Side-chain preferences of a minibinder against the heme-degrading monooxygenase HmoA

The surface that the binder covers on HmoA, a heme-degrading monooxygenase from Bosea sp. OK403, consists of a helical stretch and the strands beside it. The helical part mixes charged, polar and hydrophobic side chains, while the strands present mostly aromatic and aliphatic ones. The binder is a 79-residue miniprotein with three helices. Every structure and every effect on binding described here is predicted by computation, and none is measured.

Target sequence: MIVTVLRSRLKPGVQDEYGPAAQRMSERARTMPGYVSHKGFVADDGERVTIVEFETEEALNQWRVDIEHREAKKRGFENFYSEFKYQICSVIRARAWLAKAPPGKAG

Starting binder sequence: MSREEELRRQLRREAREARRFLRRMIRVAEESGNKAQKRYLKDALKEVESIYSKATREDVKFDEEELQKAKRIVNYFMF

Each candidate is made from the running best and compared with it, and changes always refer to the binder. The first, N75F, replaces an asparagine in helix 3 that only grazes target Phe77. It is predicted to bind better and becomes the running best. The new ring lies against target Phe77, Phe84 and Tyr86, probably covering an aromatic patch that the small, polar amide leaves exposed.

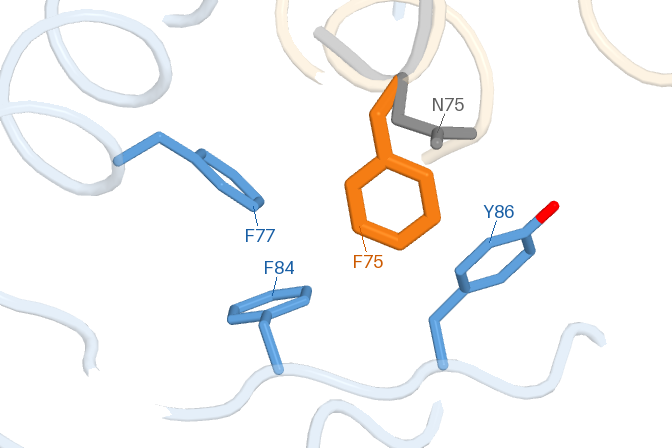
N75F beside target Phe77, Phe84 and Tyr86, with the old side chain gray, the new one orange and target residues blue. Here and below, any dashes link polar atoms that lie close in one sampled model; some don't hold up in repeat predictions, and the text doesn't count them.

F79V alters the binder's terminal residue, which contacts target Leu6, Lys73, Phe77, Phe84 and Tyr86. Computed binding goes down, and the change is dropped. Valine reaches only Tyr86, and binder Met78 loses its own contact with that residue. A small branched side chain seems a poor substitute for the ring.

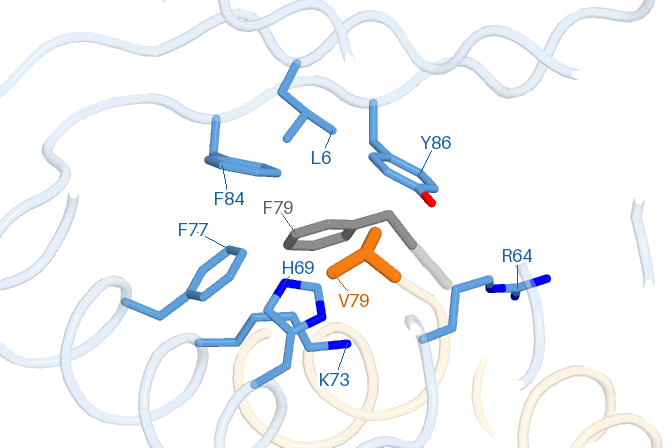
F79V among target Leu6, Lys73, Phe77, Phe84 and Tyr86.

F75L+F77L+F79P removes the two rings on the aromatic patch along with binder Phe77, which rests on target Arg70 and hydrogen-bonds through its backbone to target Arg64. The candidate is predicted to bind worse and is set aside. Leu75 retains only target Phe77, Leu77 hardly reaches Arg70, and Pro79 meets target Arg64 and Lys73. Lost aromatic packing is a plausible cause, although no single change can be blamed.

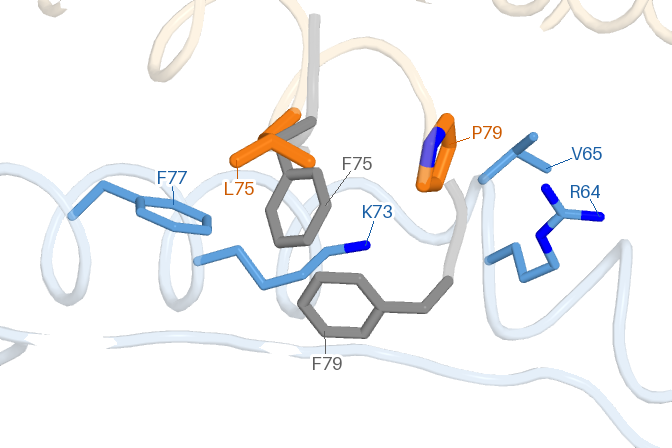
F79P and F75L near target Arg64, Val65, Lys73 and Phe77, with the old binder laid onto the new pose.

R72M exchanges a helix 3 arginine that leans on target Phe77. The change is predicted to be neutral, so arginine stays. Methionine touches the same ring, suggesting that this contact needs only a long side chain and not its charge.

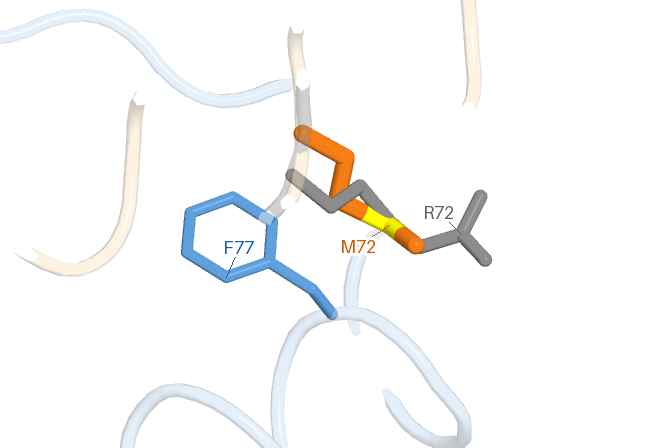
R72M next to target Phe77.

Y76S concerns a helix 3 tyrosine that lies against target Lys73, Lys74 and Phe77, with a backbone hydrogen bond to Lys73. Computed binding goes up sharply, and this candidate becomes the running best. Serine keeps the backbone bond and both lysine contacts and adds a hydrogen bond to target Arg70, while binder Arg72 now reaches target Glu78. A small residue may let helix 3 settle more comfortably against the target helix.

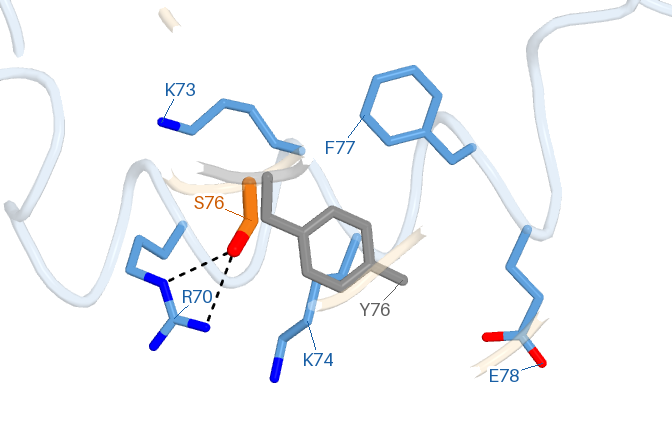
Y76S with target Arg70, Lys73, Lys74, Phe77 and Glu78.

In helix 2, Q37M replaces a glutamine hydrogen-bonded to target Gln62. By the model, the candidate is about as likely to bind as the running best, and it is not adopted. Methionine merely brushes target Val65, and a salt bridge appears between binder Glu47 and target Arg70. Either the lost bond matters little or the new pairing offsets it.

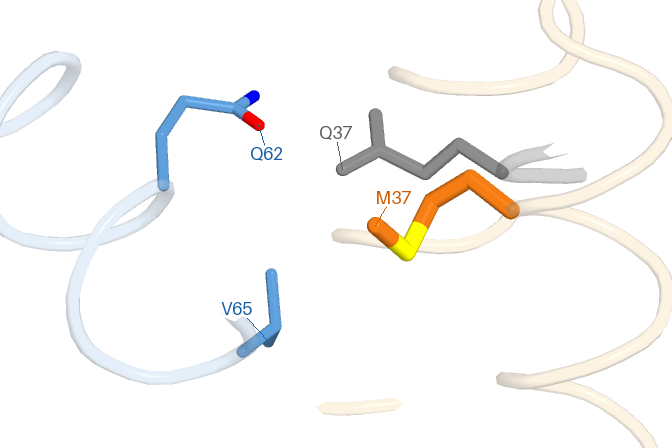
Q37M near target Gln62 and Val65.

R24W changes a helix 1 arginine in marginal contact with target Glu58 and Asn61. Computed binding is essentially unchanged, and arginine is retained. Tryptophan only skims Asn61, so the position probably lies too far toward the rim for a large ring to help.

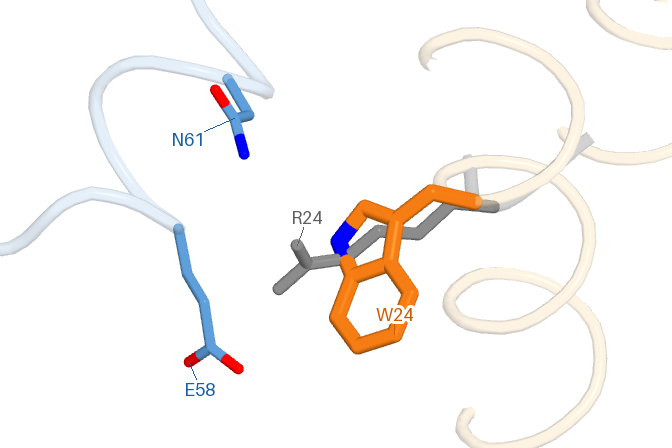
R24W beside target Glu58 and Asn61.

A36K+Y40D+R72K spans helices 2 and 3. Binder Ala36 has no lasting contact, Tyr40 touches target Ile67 and hydrogen-bonds to target Arg70 and the Val65 backbone, and Arg72 rests on target Phe77 and Glu78. The combination is predicted to stabilize the complex, and all three changes are carried forward. Lys36 remains free, Asp40 keeps Ile67 and forms a salt bridge with Arg70, and Lys72 adds a salt bridge with Glu78 and a contact with target Lys74. Better charge pairing is the likely reason, though the individual contributions are not separated.

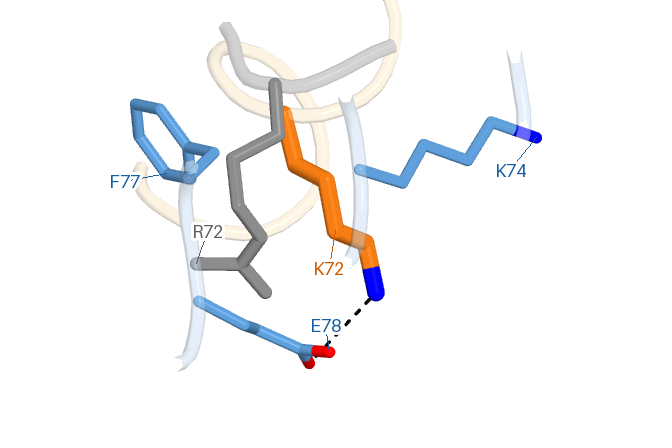
R72K with target Lys74, Phe77 and Glu78.

F79M returns to the terminal ring, which now contacts target Leu6, Lys73, Phe84 and Tyr86. The change is predicted to be deleterious and is discarded. Methionine covers much of the same surface but loses Leu6 and a backbone hydrogen bond to Lys73, and binder Lys72 loses its salt bridge. Hydrophobicity alone apparently does not replace a flat, rigid ring.

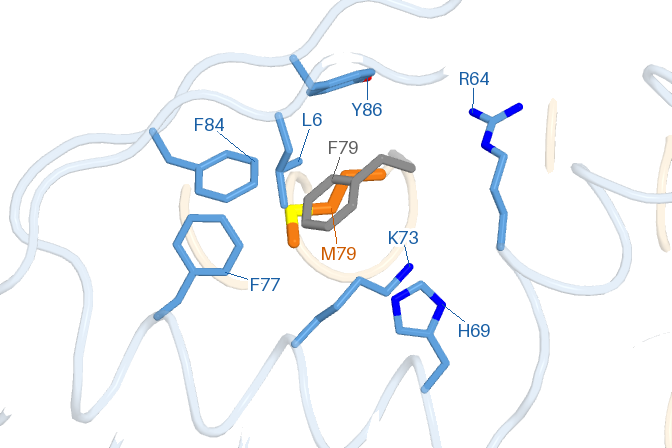
F79M among target Leu6, Lys73, Phe77, Phe84 and Tyr86.

K71L+K72Q+F77N alters three helix 3 residues: Lys71, which lies on target Phe77; Lys72, which pairs with target Glu78; and binder Phe77, which engages target Arg64 and Arg70. This candidate is far less likely to bind, by the model, and is rejected. Leu71 makes no stable contact, Gln72 keeps only target Phe77, and Asn77 scarcely meets either arginine. The binder also shifts, drawing helix 1 off target Val65. The combined losses may loosen the anchoring of helix 3.

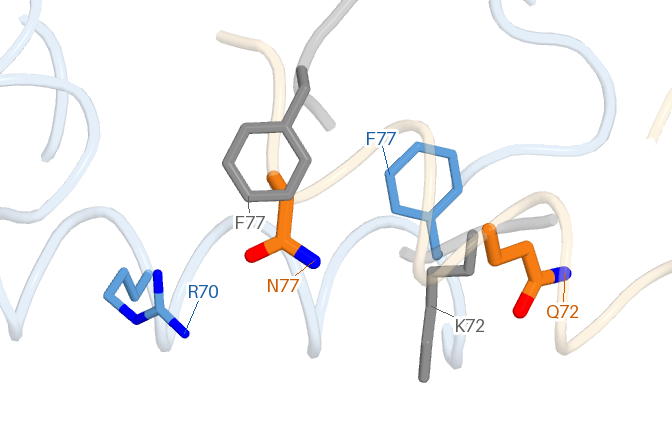
K72Q and F77N near target Arg70 and Phe77, with the old binder superimposed on the new pose.

M25R replaces a helix 1 methionine resting on target Asn61 and Val65. The predicted effect is neutral, and methionine stays. Arginine keeps Asn61 and trades Val65 for a salt bridge with target Glu58, in what seems an even exchange.

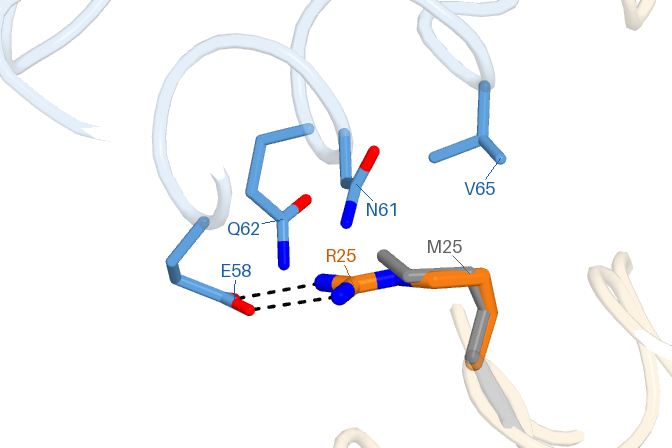
M25R with target Glu58, Asn61, Gln62 and Val65.

M78L changes a residue at the end of helix 3 that touches target Tyr86. Computed binding holds level, leaving the running best as it is. Leucine makes the same contact, so either aliphatic side chain appears adequate.

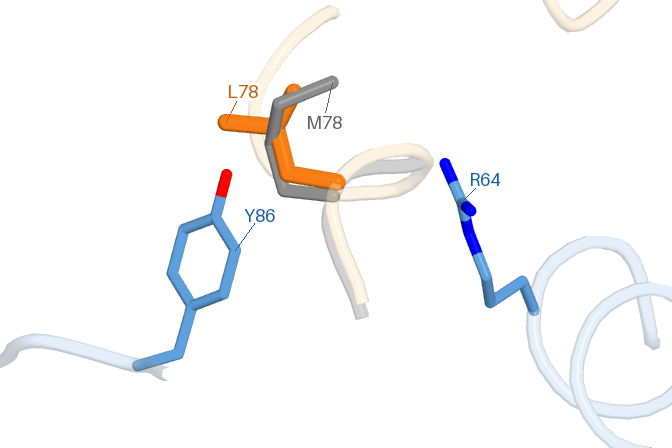
M78L beside target Arg64 and Tyr86.

M25Y puts a ring where binder Met25 meets target Asn61 and Val65. It is predicted to bind much worse and is not kept. Tyrosine preserves both contacts and adds hydrogen bonds to target Glu58 and Asn61, so its own contacts do not explain the result. Binder Gln37, Lys71 and Lys72 each lose a partner while other contacts form, and perhaps the rigid ring disturbs the fit where a flexible arginine does not.

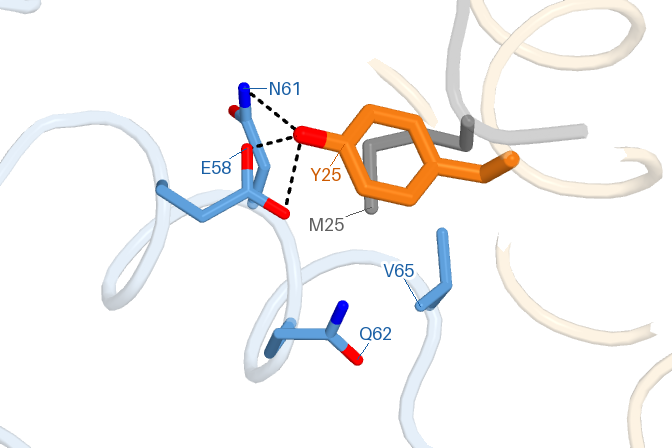
M25Y with target Glu58, Asn61, Gln62 and Val65.

L41V+K72R+F79Y makes conservative changes to the helix 2 leucine on target Val65, the lysine paired with target Glu78, and the terminal ring that reaches target Leu6. Computed binding falls steeply, and none is retained. Val41 nearly loses Val65, Arg72 touches Glu78 without a salt bridge, and Tyr79 no longer meets Leu6. The salt bridge of binder Asp40 also disappears. Several modest losses probably add up.

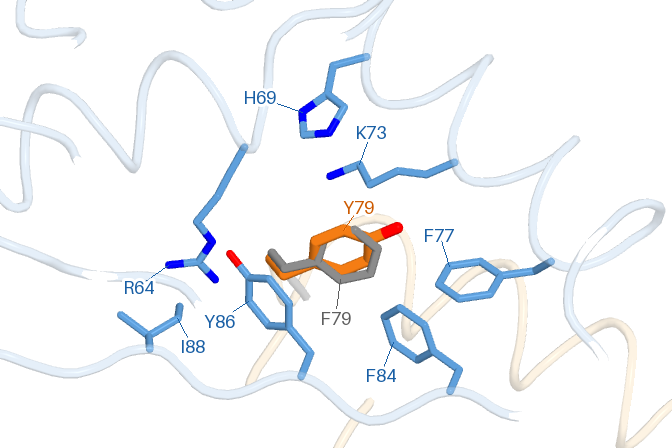
F79Y among target Lys73, Phe77, Phe84, Tyr86 and Ile88.

S76W replaces the serine lying against target Arg70 and Lys74. The change is predicted to destabilize the complex strongly, so serine remains. Tryptophan contacts target Lys73, Lys74 and Phe77, just as the original tyrosine does, and binder Lys72 loses its salt bridge. Together, the two aromatic variants suggest that bulk here keeps helix 3 from seating well.

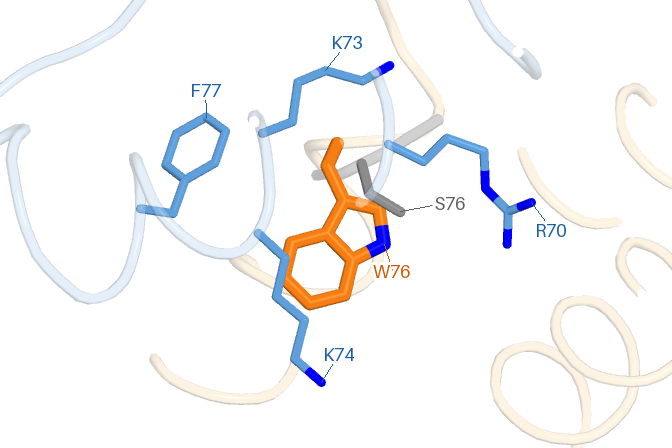
S76W with target Arg70, Lys73, Lys74 and Phe77.

F21N alters a helix 1 ring that covers target Asn61, Arg64 and Val65. The model makes this candidate less likely to bind, and it is dropped. Asparagine just grazes Arg64, binder Met25 leaves Val65, and binder Asp40 loses target Ile67 and Arg70. The ring may therefore help position the first two helices as well as bury surface.

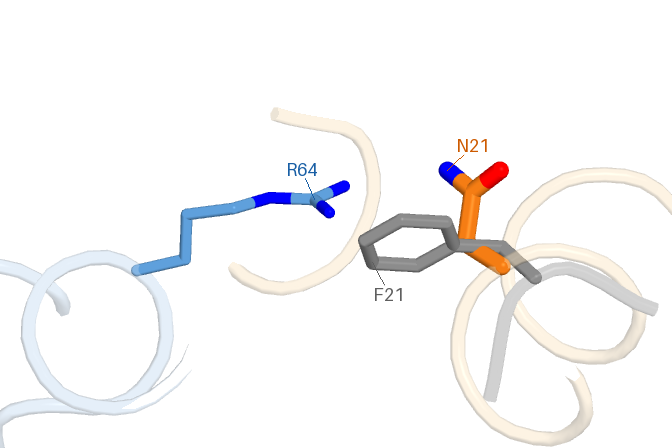
F21N near target Arg64, with the old binder overlaid on the new pose.

K72R+S76R+M78I changes the lysine paired with target Glu78, the serine against target Arg70 and Lys74, and the methionine on target Tyr86. The set is predicted to be deleterious and is not adopted. Yet Arg72 keeps the salt bridge, Arg76 gains one with target Glu71, and Ile78 adds target Phe84 and a backbone hydrogen bond to Tyr86. These contacts do not account for the decline, although crowding at binder position 76 would agree with the other variants there.

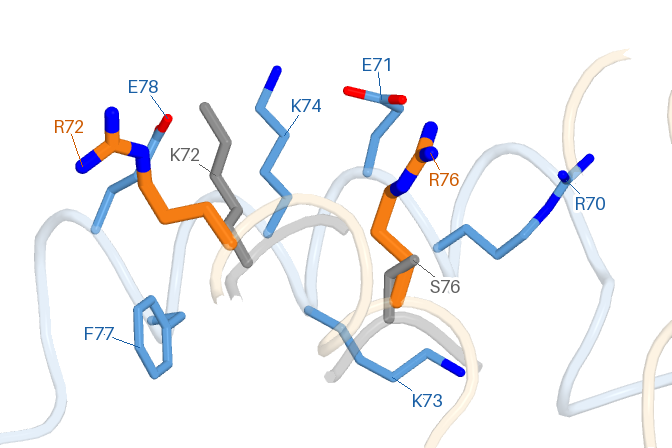
S76R and K72R with target Arg70, Glu71, Lys74, Phe77 and Glu78.

A44F+M78F+F79S involves a helix 2 alanine barely within reach of target Arg70, the methionine on target Tyr86, and the terminal ring over the strands. The candidate is predicted to bind far worse, and the running best stands. Phe44 lies on Arg70 and Phe78 on Tyr86, but Ser79 keeps only target Phe84 and the backbone bond to target Lys73, and binder Asp40 loses its salt bridge. Removal of the terminal ring likely contributes, though it is not isolated here.

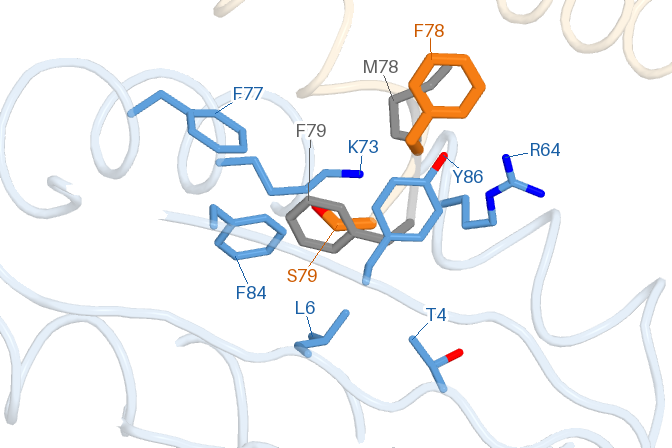
F79S and M78F among target Leu6, Lys73, Phe77, Phe84 and Tyr86.

F79V is now tried on the current running best, where the ring touches target Leu6, Lys73, Phe84 and Tyr86. Computed binding again goes down, and phenylalanine stays. This time valine reaches all those residues and target Phe77, but the backbone bond to Lys73 is lost, as are contacts made by binder Asp40, Lys71 and Lys72. The shorter side chain may reach the patch only at a cost elsewhere.

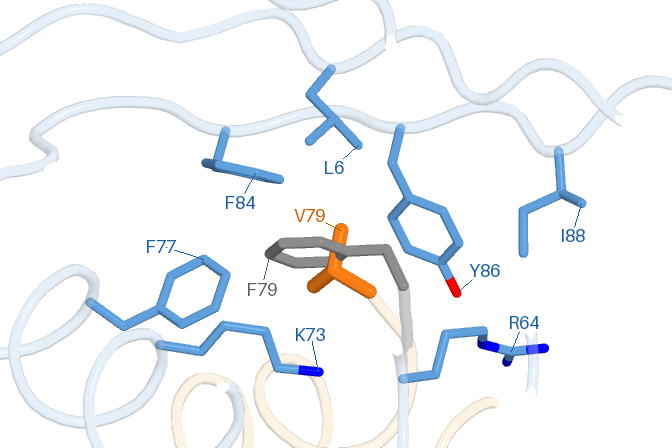
F79V with target Leu6, Lys73, Phe77, Phe84, Tyr86 and Ile88.

The best design overall thus carries A36K+Y40D+R72K+N75F+Y76S. It is predicted to bind far better than the starting design, and its interface is modelled with confidence.

Final binder sequence: MSREEELRRQLRREAREARRFLRRMIRVAEESGNKKQKRDLKDALKEVESIYSKATREDVKFDEEELQKAKKIVFSFMF

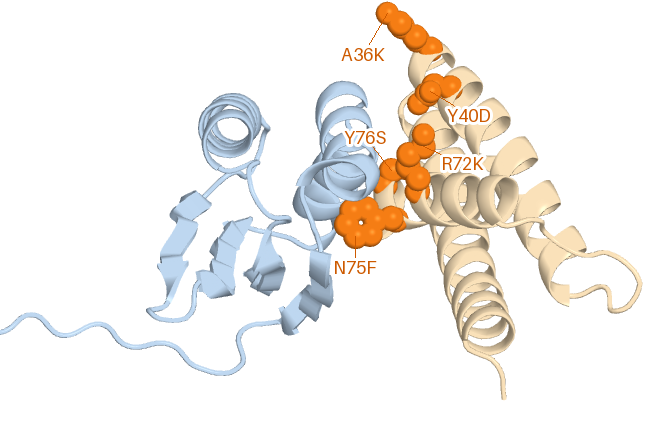
The whole final complex, with the target pale blue, the binder pale orange and side chains that differ from the start as orange spheres.

The predictions favor a binder that covers the aromatic patch of HmoA with two phenylalanines: one at position 75, against target Lys73, Phe77, Tyr81 and Phe84, and one at position 79, against target Leu6, Lys73, Phe84 and Tyr86. Between them, position 76 does best with a small residue, serine. Aspartate at 40 and lysine at 72 complement target Arg70 and Glu78, although their predicted benefit is seen only in a combined change. Binder Phe21, Met25 and Leu41 form a second hydrophobic contact around target Val65, and binder Phe77 rests on target Arg70, its replacements faring poorly but never being tested alone.

Binder positions 24, 37 and 78 tolerate the single changes tried, and position 25 accepts a flexible arginine. The predictions disfavor bulky residues at 76, tyrosine at 25, a small polar residue at 21, and every candidate that gives up phenylalanine at 79. Added hydrogen bonds or salt bridges do not by themselves raise computed binding, which appears to depend on each side chain fitting without displacing the rest of the interface.